Nanobody design against a Serpentinimonas hemolysin activation/secretion protein

The target is a hemolysin activation/secretion protein from Serpentinimonas: MQKRYLMAALLGLSMIGFNAHAHGAPKAQHGGVVQVAADLGFELVARGAQAQIFVDDHGKPANVSQMTGQLTVLQGATRTQGALAPAGPNMLQANVQLAPGARAVATINRPNQPAITVRFVVK

The starting binder is a nanobody, numbered sequentially along its chain: QVQLQESGGGLVQAGGSLRLSCAASGSTSNIKQMGWYRQAPGKQREFVAISIGDYAMYAGSVKGRFTISRDNAKNTVYLQMNSLEPEDTAVYYCNVLVKNKDYWGQGTQVTVSA

The predicted pose of the binder on its target:
């Protein structure tokens, strides 16, 4: 019996395997830095005194209307932060400035789902 | 709405270790992040370590020597400080962020002798 061995055979590889990285990281579409978390793409963009996060769902704009969160930014010994809230289609915004080299962490909440934490290094 | 109590400070020789604790009480259901800051005599308060979700972030001067951790069931944050140096002498403050407001503890003195 068992099992096991046959399973392997078919796995899958599917010879095609999985085209493995069936989808690489999303590309930046707004000139920002892109990170993937919870199967969504997040692009952080500096916009003057504000920071914007665009949310992508497999190539399509994600619905951000129920998302809220916090963006924390560390620059040297200084920490700043701001609330993230929907501010446009597939866009969250916080009133916090981003400077190149800063480390930023977004914590994003959705109803009835685990919080998403995403870390960025601002370019 | 949030009260913070630090403990664990004291006098230690260079190369020694201390563990700071900070318990949060009150309206703690929405704590987004907990962290440690310090202020040395004649200097501005500076960031030391922050715990946000599963991430920990450190000031460059303490990275590799200090470790922040949390016990979310007790709303408590810890700072394990190893390889202490005289330059680490400061008052250490606990901080939590709840609904975009910072709350601060009273501070605990850490003194590292040469």
């Amino acid at each position: 019996m068992q099992k096991r061995y046959l399973m392997a055979a078919l796995l899958g590889l599917s010879m095609i395997g999985f085209n493995a990285h069936a989808h690489g990281a999303p590309k930046a579409q707004h000139g920002g830095v892109v990170q993937v978390a919870a199967d969504l793409g997040f692009e952080l963009v500096a916009r003057g005194a504000q920071a914007q996060i665009f949310v992508d769902d497999h190539g399509k704009p994600a619905n951000v209307s129920q998302m809220t969160g916090q963006l924390t930014v560390l620059q040297g010994a200084t920490r700043t932060q701001g609330a993230l809230a929907p501010a446009g289609p597939n866009m969250l915004q916080a009133n916090v400035q981003l400077a190149p080299g800063a480390r930023a962490v977004a914590t994003i909440n959705r109803p009835n789902q685990p919080a998403i934490t995403v870390r960025f290094v601002v370019k | 709405q949030v009260q913070l109590q630090e403990s664990g400070g004291g006098l230690v020789q260079a190369g020694g270790s201390l563990r700071l604790s900070c318990a949060a009480s009150g309206s703690t259901s929405n704590i987004k992040q907990m962290g440690w800051y310090r202020q040395a005599p004649g200097k501005q308060r500076e960031f030391v370590a922050i715990s946000i979700g599963d991430y920990a972030m450190y000031a460059g001067s303490v990275k590799g020597r200090f470790t922040i951790s949390r016990d979310n069931a007790k709303n408590t944050v810890y700072l394990q400080m190893n390889s202490l140096e005289p330059e680490d002498t400061a008052v250490y403050y606990c901080n939590v962020l709840v609904k975009n407001k910072d709350y601060w503890g009273q501070g605990t003195q850490v003194t590292v002798s040469a």

All structures and binding outcomes here are predictions from computed models of the complex, not measurements.

Gly53Thr/Tyr55Ala is worth a look, because it impairs predicted binding relative to the starting nanobody, which remains the baseline. Both changes lie in the binder's CDR2 loop, where Tyr55 rests against target Val105, Thr117 and Arg119, and Gly53 grazes target Thr117. Alanine probably gives up that packing without offering anything in return, but the design has no reliable pose in which to check.

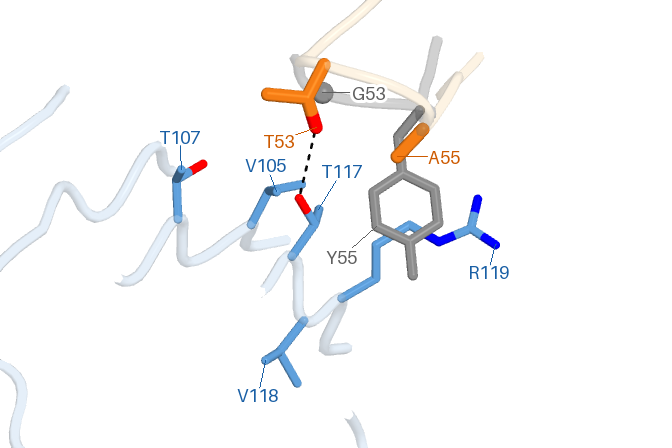
Tyr55Ala and Gly53Thr near target Val105, Thr117 and Arg119, with old side chains in gray, new ones in orange and target residues in blue. Throughout, dashed lines are the polar contacts of just the one model drawn; the text follows the consensus of the predictions, so the two can differ.

The thing to know about Tyr55Gln/Asn100Ser is that it greatly weakens the modeled interaction. Besides removing the tyrosine ring, it shortens Asn100 in CDR3, which hydrogen bonds to target Gln70. Both replacements can form hydrogen bonds, but the complex is too uncertain to show whether either finds a partner.

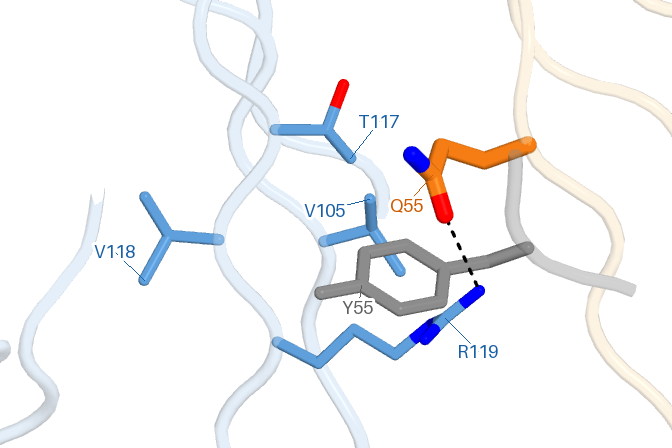
Tyr55Gln beside target Val105, Thr117 and Arg119.

Ile52Arg/Gly53Phe/Tyr55Phe is predicted to strongly disfavor complex formation. In the baseline, binder Ile52 lies against Thr72 and Val105 on the target's strands. Arginine brings a charge to this largely nonpolar contact, and phenylalanine adds bulk at position 53. Either could outweigh the loss of a hydroxyl at 55, although no dependable pose confirms it.

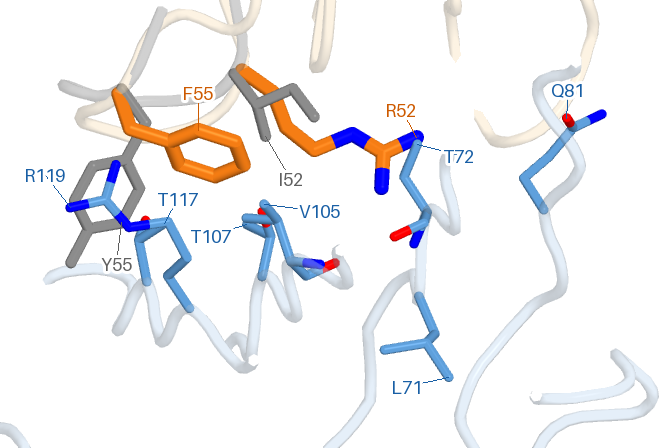
Tyr55Phe and Ile52Arg laid onto the baseline pose, near target Thr72, Val105, Thr117 and Arg119.

Against the baseline, Ile52His/Asp102Leu is predicted to be far weaker. Asp102 in CDR3 forms a salt bridge with target Arg79, which leucine cannot do, while histidine puts a polar ring in place of the aliphatic Ile52. The new contacts are uncertain, and either change may be responsible.

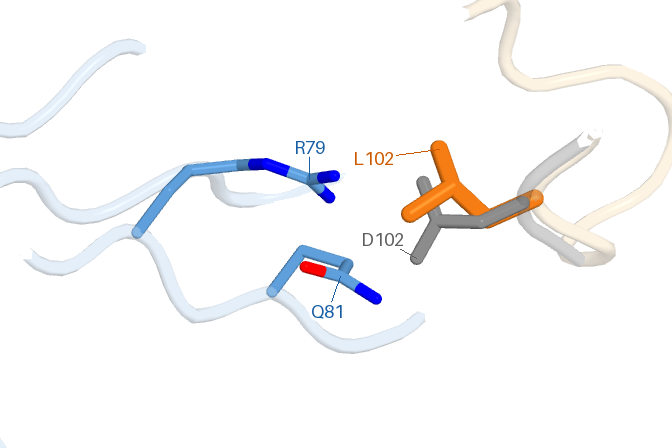
Asp102Leu laid onto the baseline pose, beside target Arg79 and Gln81.

With Ile50Thr/Asn100Asp, the binder is expected to bind less tightly. Ile50 in CDR2 touches target Leu74 and Arg79, and the smaller, more polar threonine may cover them less well. Aspartate also turns the neutral partner of target Gln70 into a charged one. The model does not place this design reliably, and the starting nanobody is still the baseline.

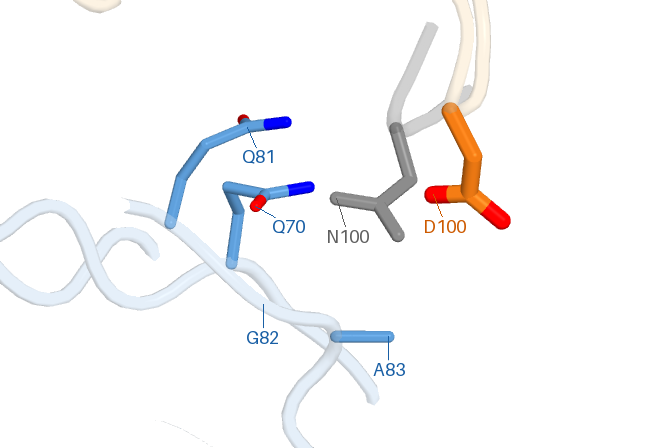
Asn100Asp near target Gln70 and Gln81.

Gly53Ser/Met57Phe/Asn100Gly deserves a look, because it improves predicted binding. Ser53 hydrogen bonds to target Thr117, which glycine only brushed. Phe57, also in CDR2, keeps methionine's contacts with target Leu74, Arg103 and Val105 and reaches target Arg119 as well; a flat ring plausibly suits this patch of aliphatic side chains and arginines. At position 100, a hydrogen bond to target Gln70 gives way to one from the glycine backbone to target Gln81.

Elsewhere, binder Tyr55 loses contact with target Val105, and binder Tyr58 loses its backbone hydrogen bond to target Arg103. The net gain cannot be assigned to any single change, and all three are carried forward as the new baseline.

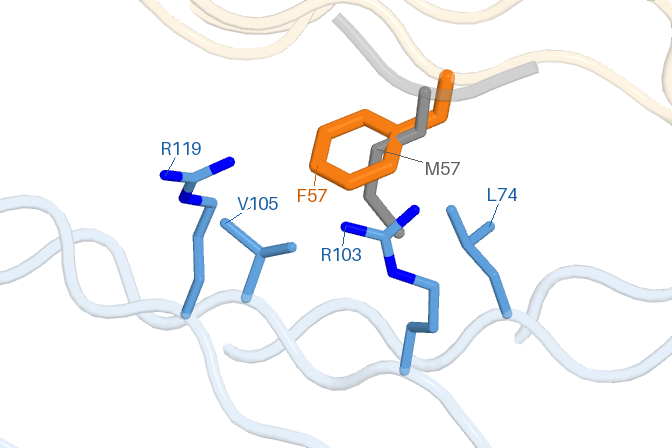
Met57Phe among target Leu74, Arg103, Val105 and Arg119.

The main point about Ile50Tyr/Ser53His/Gly100Gln is that it sharply weakens the predicted interaction. Each change enlarges a contact residue: Ile50 rests on target Arg79, Ser53 bonds to target Thr117, and Gly100 bonds to target Gln81. Crowding is a reasonable guess, though there is no trustworthy pose to show it.

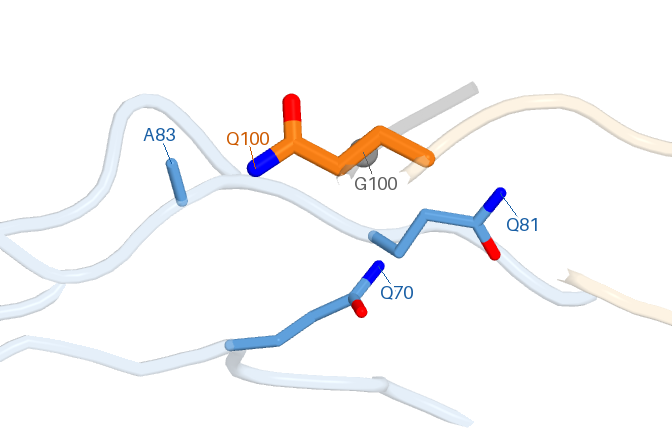
Gly100Gln near target Gln70, Gln81 and Ala83.

Thr28Ile/Phe57Met/Asp102Glu likely disfavors complex formation, and by a wide computed margin. Thr28 in CDR1 has no steady target contact, so suspicion falls on the other two changes. Methionine removes the ring that reaches target Arg119, and glutamate keeps the charge that pairs with target Arg79 but holds it one carbon farther out. The new arrangement is unresolved.

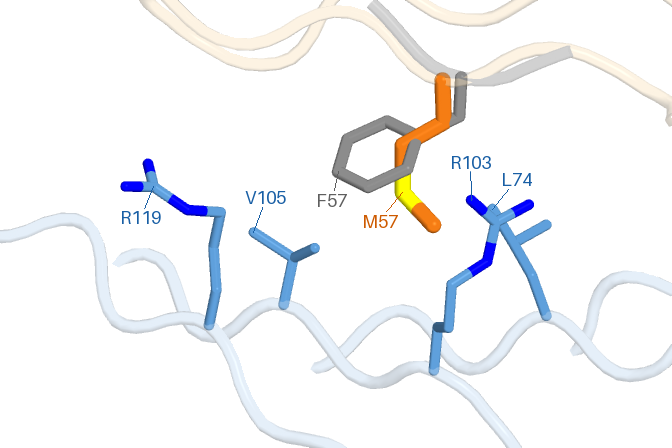
Phe57Met beside target Leu74, Arg103, Val105 and Arg119.

Compared with the baseline, Asn30Gly/Phe57Met/Leu97Phe is much weaker in the prediction. Asn30 in CDR1 makes no consistent contact, whereas Leu97 in CDR3 sits against target Gln70 and Gln81, where a rigid ring might fit poorly. The design also gives up Phe57 again, and its uncertain placement offers no way to separate these effects.

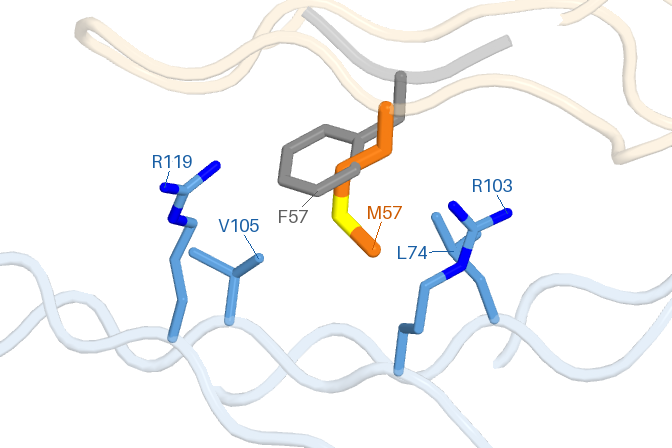
Phe57Met with target Leu74, Arg103, Val105 and Arg119 around it.

With Tyr55Asp/Ala59Gln, the binder is expected to bind much more tightly. Tyr55 lay against target Thr117 and Arg119; Asp55 keeps the contact with the arginine and adds a salt bridge to it. Farther along CDR2, Gln59 reaches Ala77 in a target loop, where alanine had no steady contact.

The earlier designs with alanine, glutamine or phenylalanine at position 55 offered no negative charge there, which suggests that charge pairing is what makes aspartate a useful replacement. Gln59 may share the credit, and both changes join the baseline.

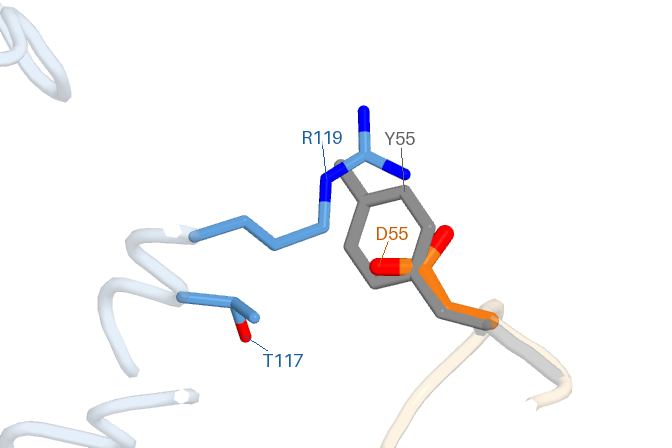
Tyr55Asp beside target Thr117 and Arg119.

Gln33Asp/Ser53Gly/Asp54Gly merits attention, because it severely impairs predicted binding. In the baseline, Gln33 in CDR1 hydrogen bonds to target Thr72, and binder Asp54 has no steady contact. The altered binder adopts a different pose, in which Asp33 forms salt bridges with target Arg103 and Arg119, while Gly53 lacks the bond to target Thr117 and only skims target Leu74. New salt bridges apparently need not make up for the arrangement they displace.

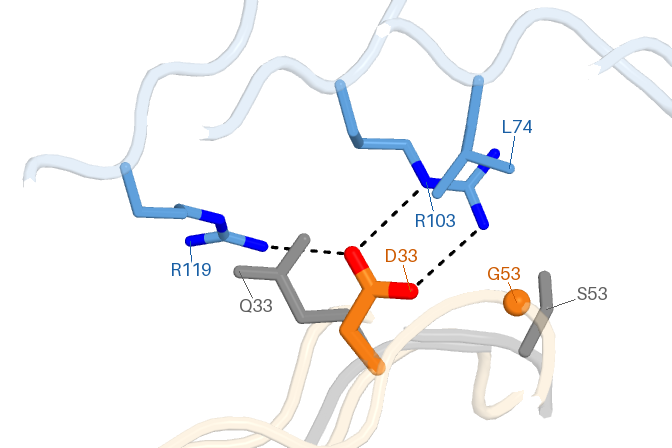
Gln33Asp and Ser53Gly near target Leu74, Arg103 and Arg119, with the old binder laid onto the new pose.

The thing to note about Gln33Glu/Ser53Gly/Gln59Ala is that it greatly weakens the computed interaction. It puts a charge on the partner of target Thr72, removes the hydroxyl that bonds to target Thr117, and trims the side chain touching target Ala77. No reliable pose emerges, perhaps because three contacts are disturbed at once.

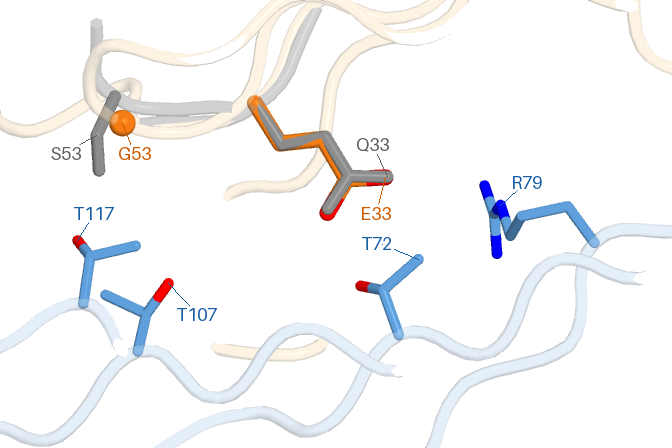
Gln33Glu and Ser53Gly laid onto the baseline pose, near target Thr72 and Thr117.

Lys32Arg/Gly100Asn/Asp102Asn is predicted to work strongly against complex formation. Lys32 in CDR1 makes only glancing contact with target Ala115, but binder Asp102 now both pairs with target Arg79 and hydrogen bonds to target Gln81. Asparagine has a similar shape without the charge, and a side chain at 100 may disturb the backbone bond to the same glutamine. Both explanations are inferences, since the new complex is poorly defined.

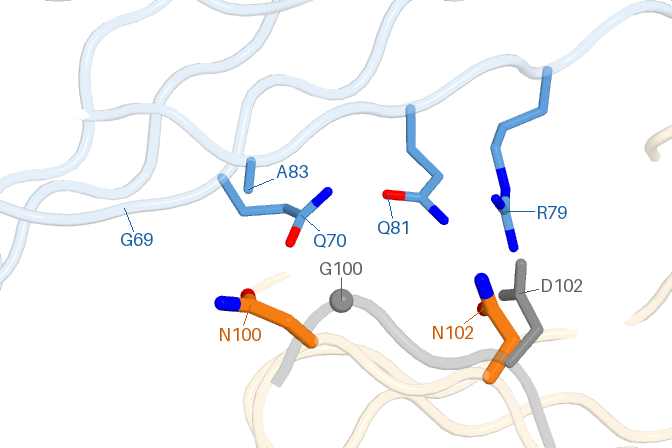
Gly100Asn and Asp102Asn laid onto the baseline pose, near target Gln70, Arg79 and Gln81.

Set against the baseline, Ile52Val/Ser53Thr/Gly100Ile is far weaker in predicted binding. The shorter Val52 keeps target Val105 but loses target Thr72. Thr53 has a hydroxyl, yet hardly meets target Thr117. Ile100 lies against target Gly82 and Ala83 in place of the backbone bond to target Gln81, and binder Ile50 shifts from target Arg79 to target Leu74. The added nonpolar contact seems a poor trade for two hydrogen bonds.

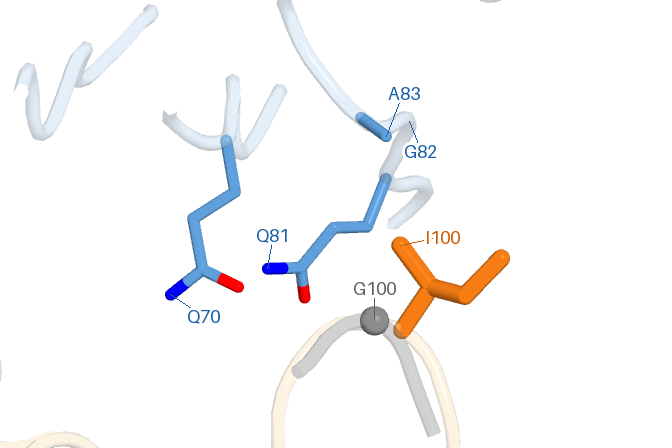
Gly100Ile near target Gln81, Gly82 and Ala83.

With Gln33Asp/Asn95Ala, the binder is expected to bind much less tightly. Asn95 in CDR3 only grazes target Arg79, while aspartate shortens and charges the side chain that bonds to target Thr72. The pose is uncertain, but three designs with an acid at position 33 have now fared badly, each alongside other changes.

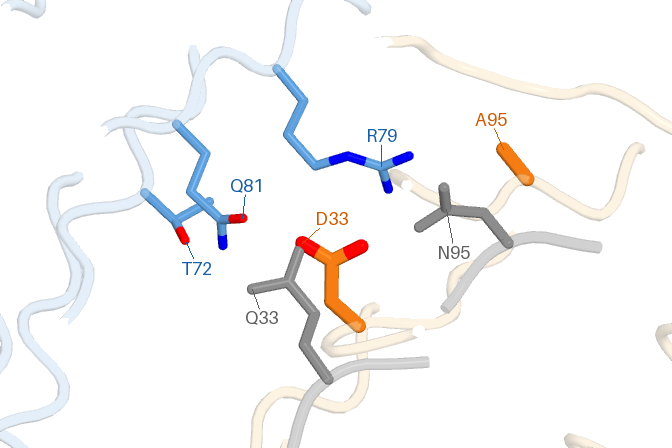
Gln33Asp and Asn95Ala near target Thr72, Arg79 and Gln81.

Phe57Tyr/Asp102Trp is worth examining, because it greatly impairs modeled binding. In this baseline, Phe57 covers target Leu74, Val105 and Arg119, and tyrosine adds a hydroxyl that may lack a partner there. Tryptophan is the more drastic change, as it cannot form the salt bridge with target Arg79. Neither side chain can be placed with confidence.

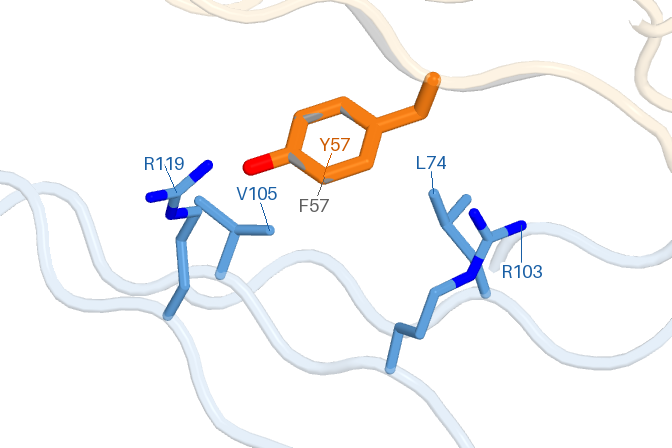
Phe57Tyr laid onto the baseline pose, among target Leu74, Arg103, Val105 and Arg119.

What matters about Gly100Leu/Asp102Trp is that it sharply weakens the predicted interaction. Bulky hydrophobic residues replace two CDR3 residues that make polar bonds to target Arg79 and Gln81. Such groups probably suit this polar surface poorly, although the model settles on no clear arrangement.

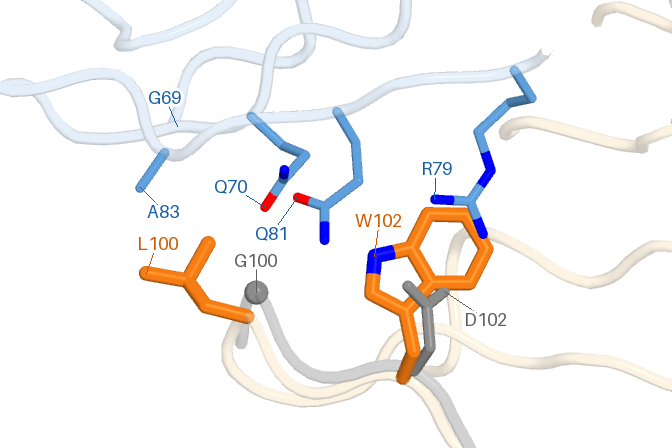
Asp102Trp and Gly100Leu laid onto the baseline pose, near target Gln70, Arg79 and Gln81.

Ile52Lys/Asp55Asn/Leu97Phe likely disfavors complex formation, with a large predicted loss. Lysine brings a charge to the contact with target Thr72 and Val105, asparagine neutralizes the partner of target Arg119, and phenylalanine again adds bulk by target Gln70 and Gln81. Without a dependable pose, any of them could be the cause.

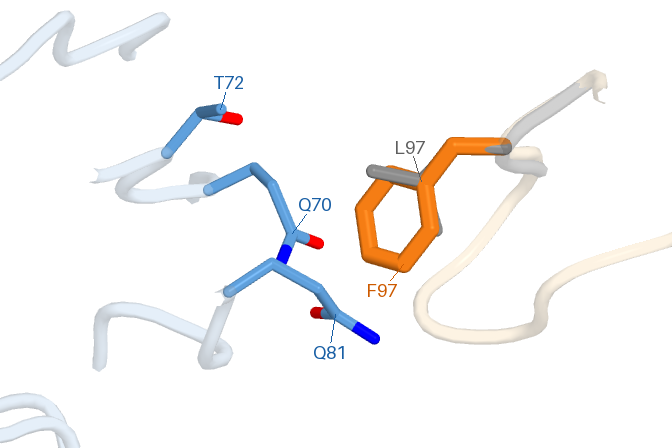
Leu97Phe laid onto the baseline pose, near target Gln70, Thr72 and Gln81.

Relative to the baseline, Phe57Leu/Leu97Ile is predicted to be much weaker. Leu57 retains target Leu74 and Val105 but no longer reaches target Arg119, and Ile97 retains target Gln81 but loses target Gln70. Three other binder contacts also disappear: Ile50 with target Arg79, Ser53 with target Thr117, and Gln59 with target Ala77. Both replacements are still hydrophobic, so side-chain shape appears to influence how the whole binder sits.

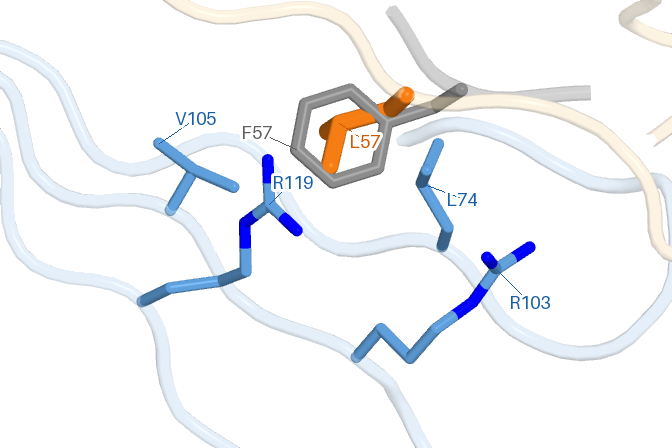
Phe57Leu beside target Leu74, Arg103, Val105 and Arg119.

The best design overall is Gly53Ser/Tyr55Asp/Met57Phe/Ala59Gln/Asn100Gly, which is predicted to bind far better than the starting nanobody, with moderate confidence in its modeled interface. Its sequence is: QVQLQESGGGLVQAGGSLRLSCAASGSTSNIKQMGWYRQAPGKQREFVAISISDDAFYQGSVKGRFTISRDNAKNTVYLQMNSLEPEDTAVYYCNVLVKGKDYWGQGTQVTVSA

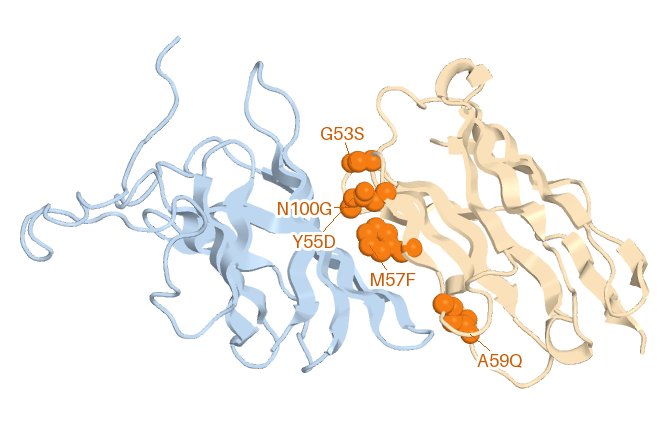
The final complex, with the target in pale blue, the binder in pale orange and the side chains that differ from the start as orange spheres.

For this target, the predictions favor a binder that combines hydrophobic packing with two well-placed acids. Binder Ile52 and Phe57 together cover target Thr72, Leu74 and Val105, with the ring extending to target Arg119. Binder Asp55 pairs with that arginine, and Asp102 pairs with target Arg79, which is also held by binder Ile50 and framework Tyr37. Framework Glu46 and Phe47 join binder Gln59 against the target loop at Ala77, and binder Leu97 spans target Gln70 and Gln81.

Around these contacts, the models favor neutral hydrogen-bonding residues: glutamine at 33 for target Thr72, serine at 53 for target Thr117, and glycine at 100, whose backbone meets target Gln81. The backbone of binder Tyr58 also bonds to target Arg103 in the final complex.

The predictions disfavor designs with an acid at binder position 33, a charged or polar residue at 52, bulk at 53 or 100, or a replacement for Asp102, and even conservative swaps of Phe57 and Leu97 accompany large losses. Because every design changes several residues together, these preferences are better supported as a set than one at a time.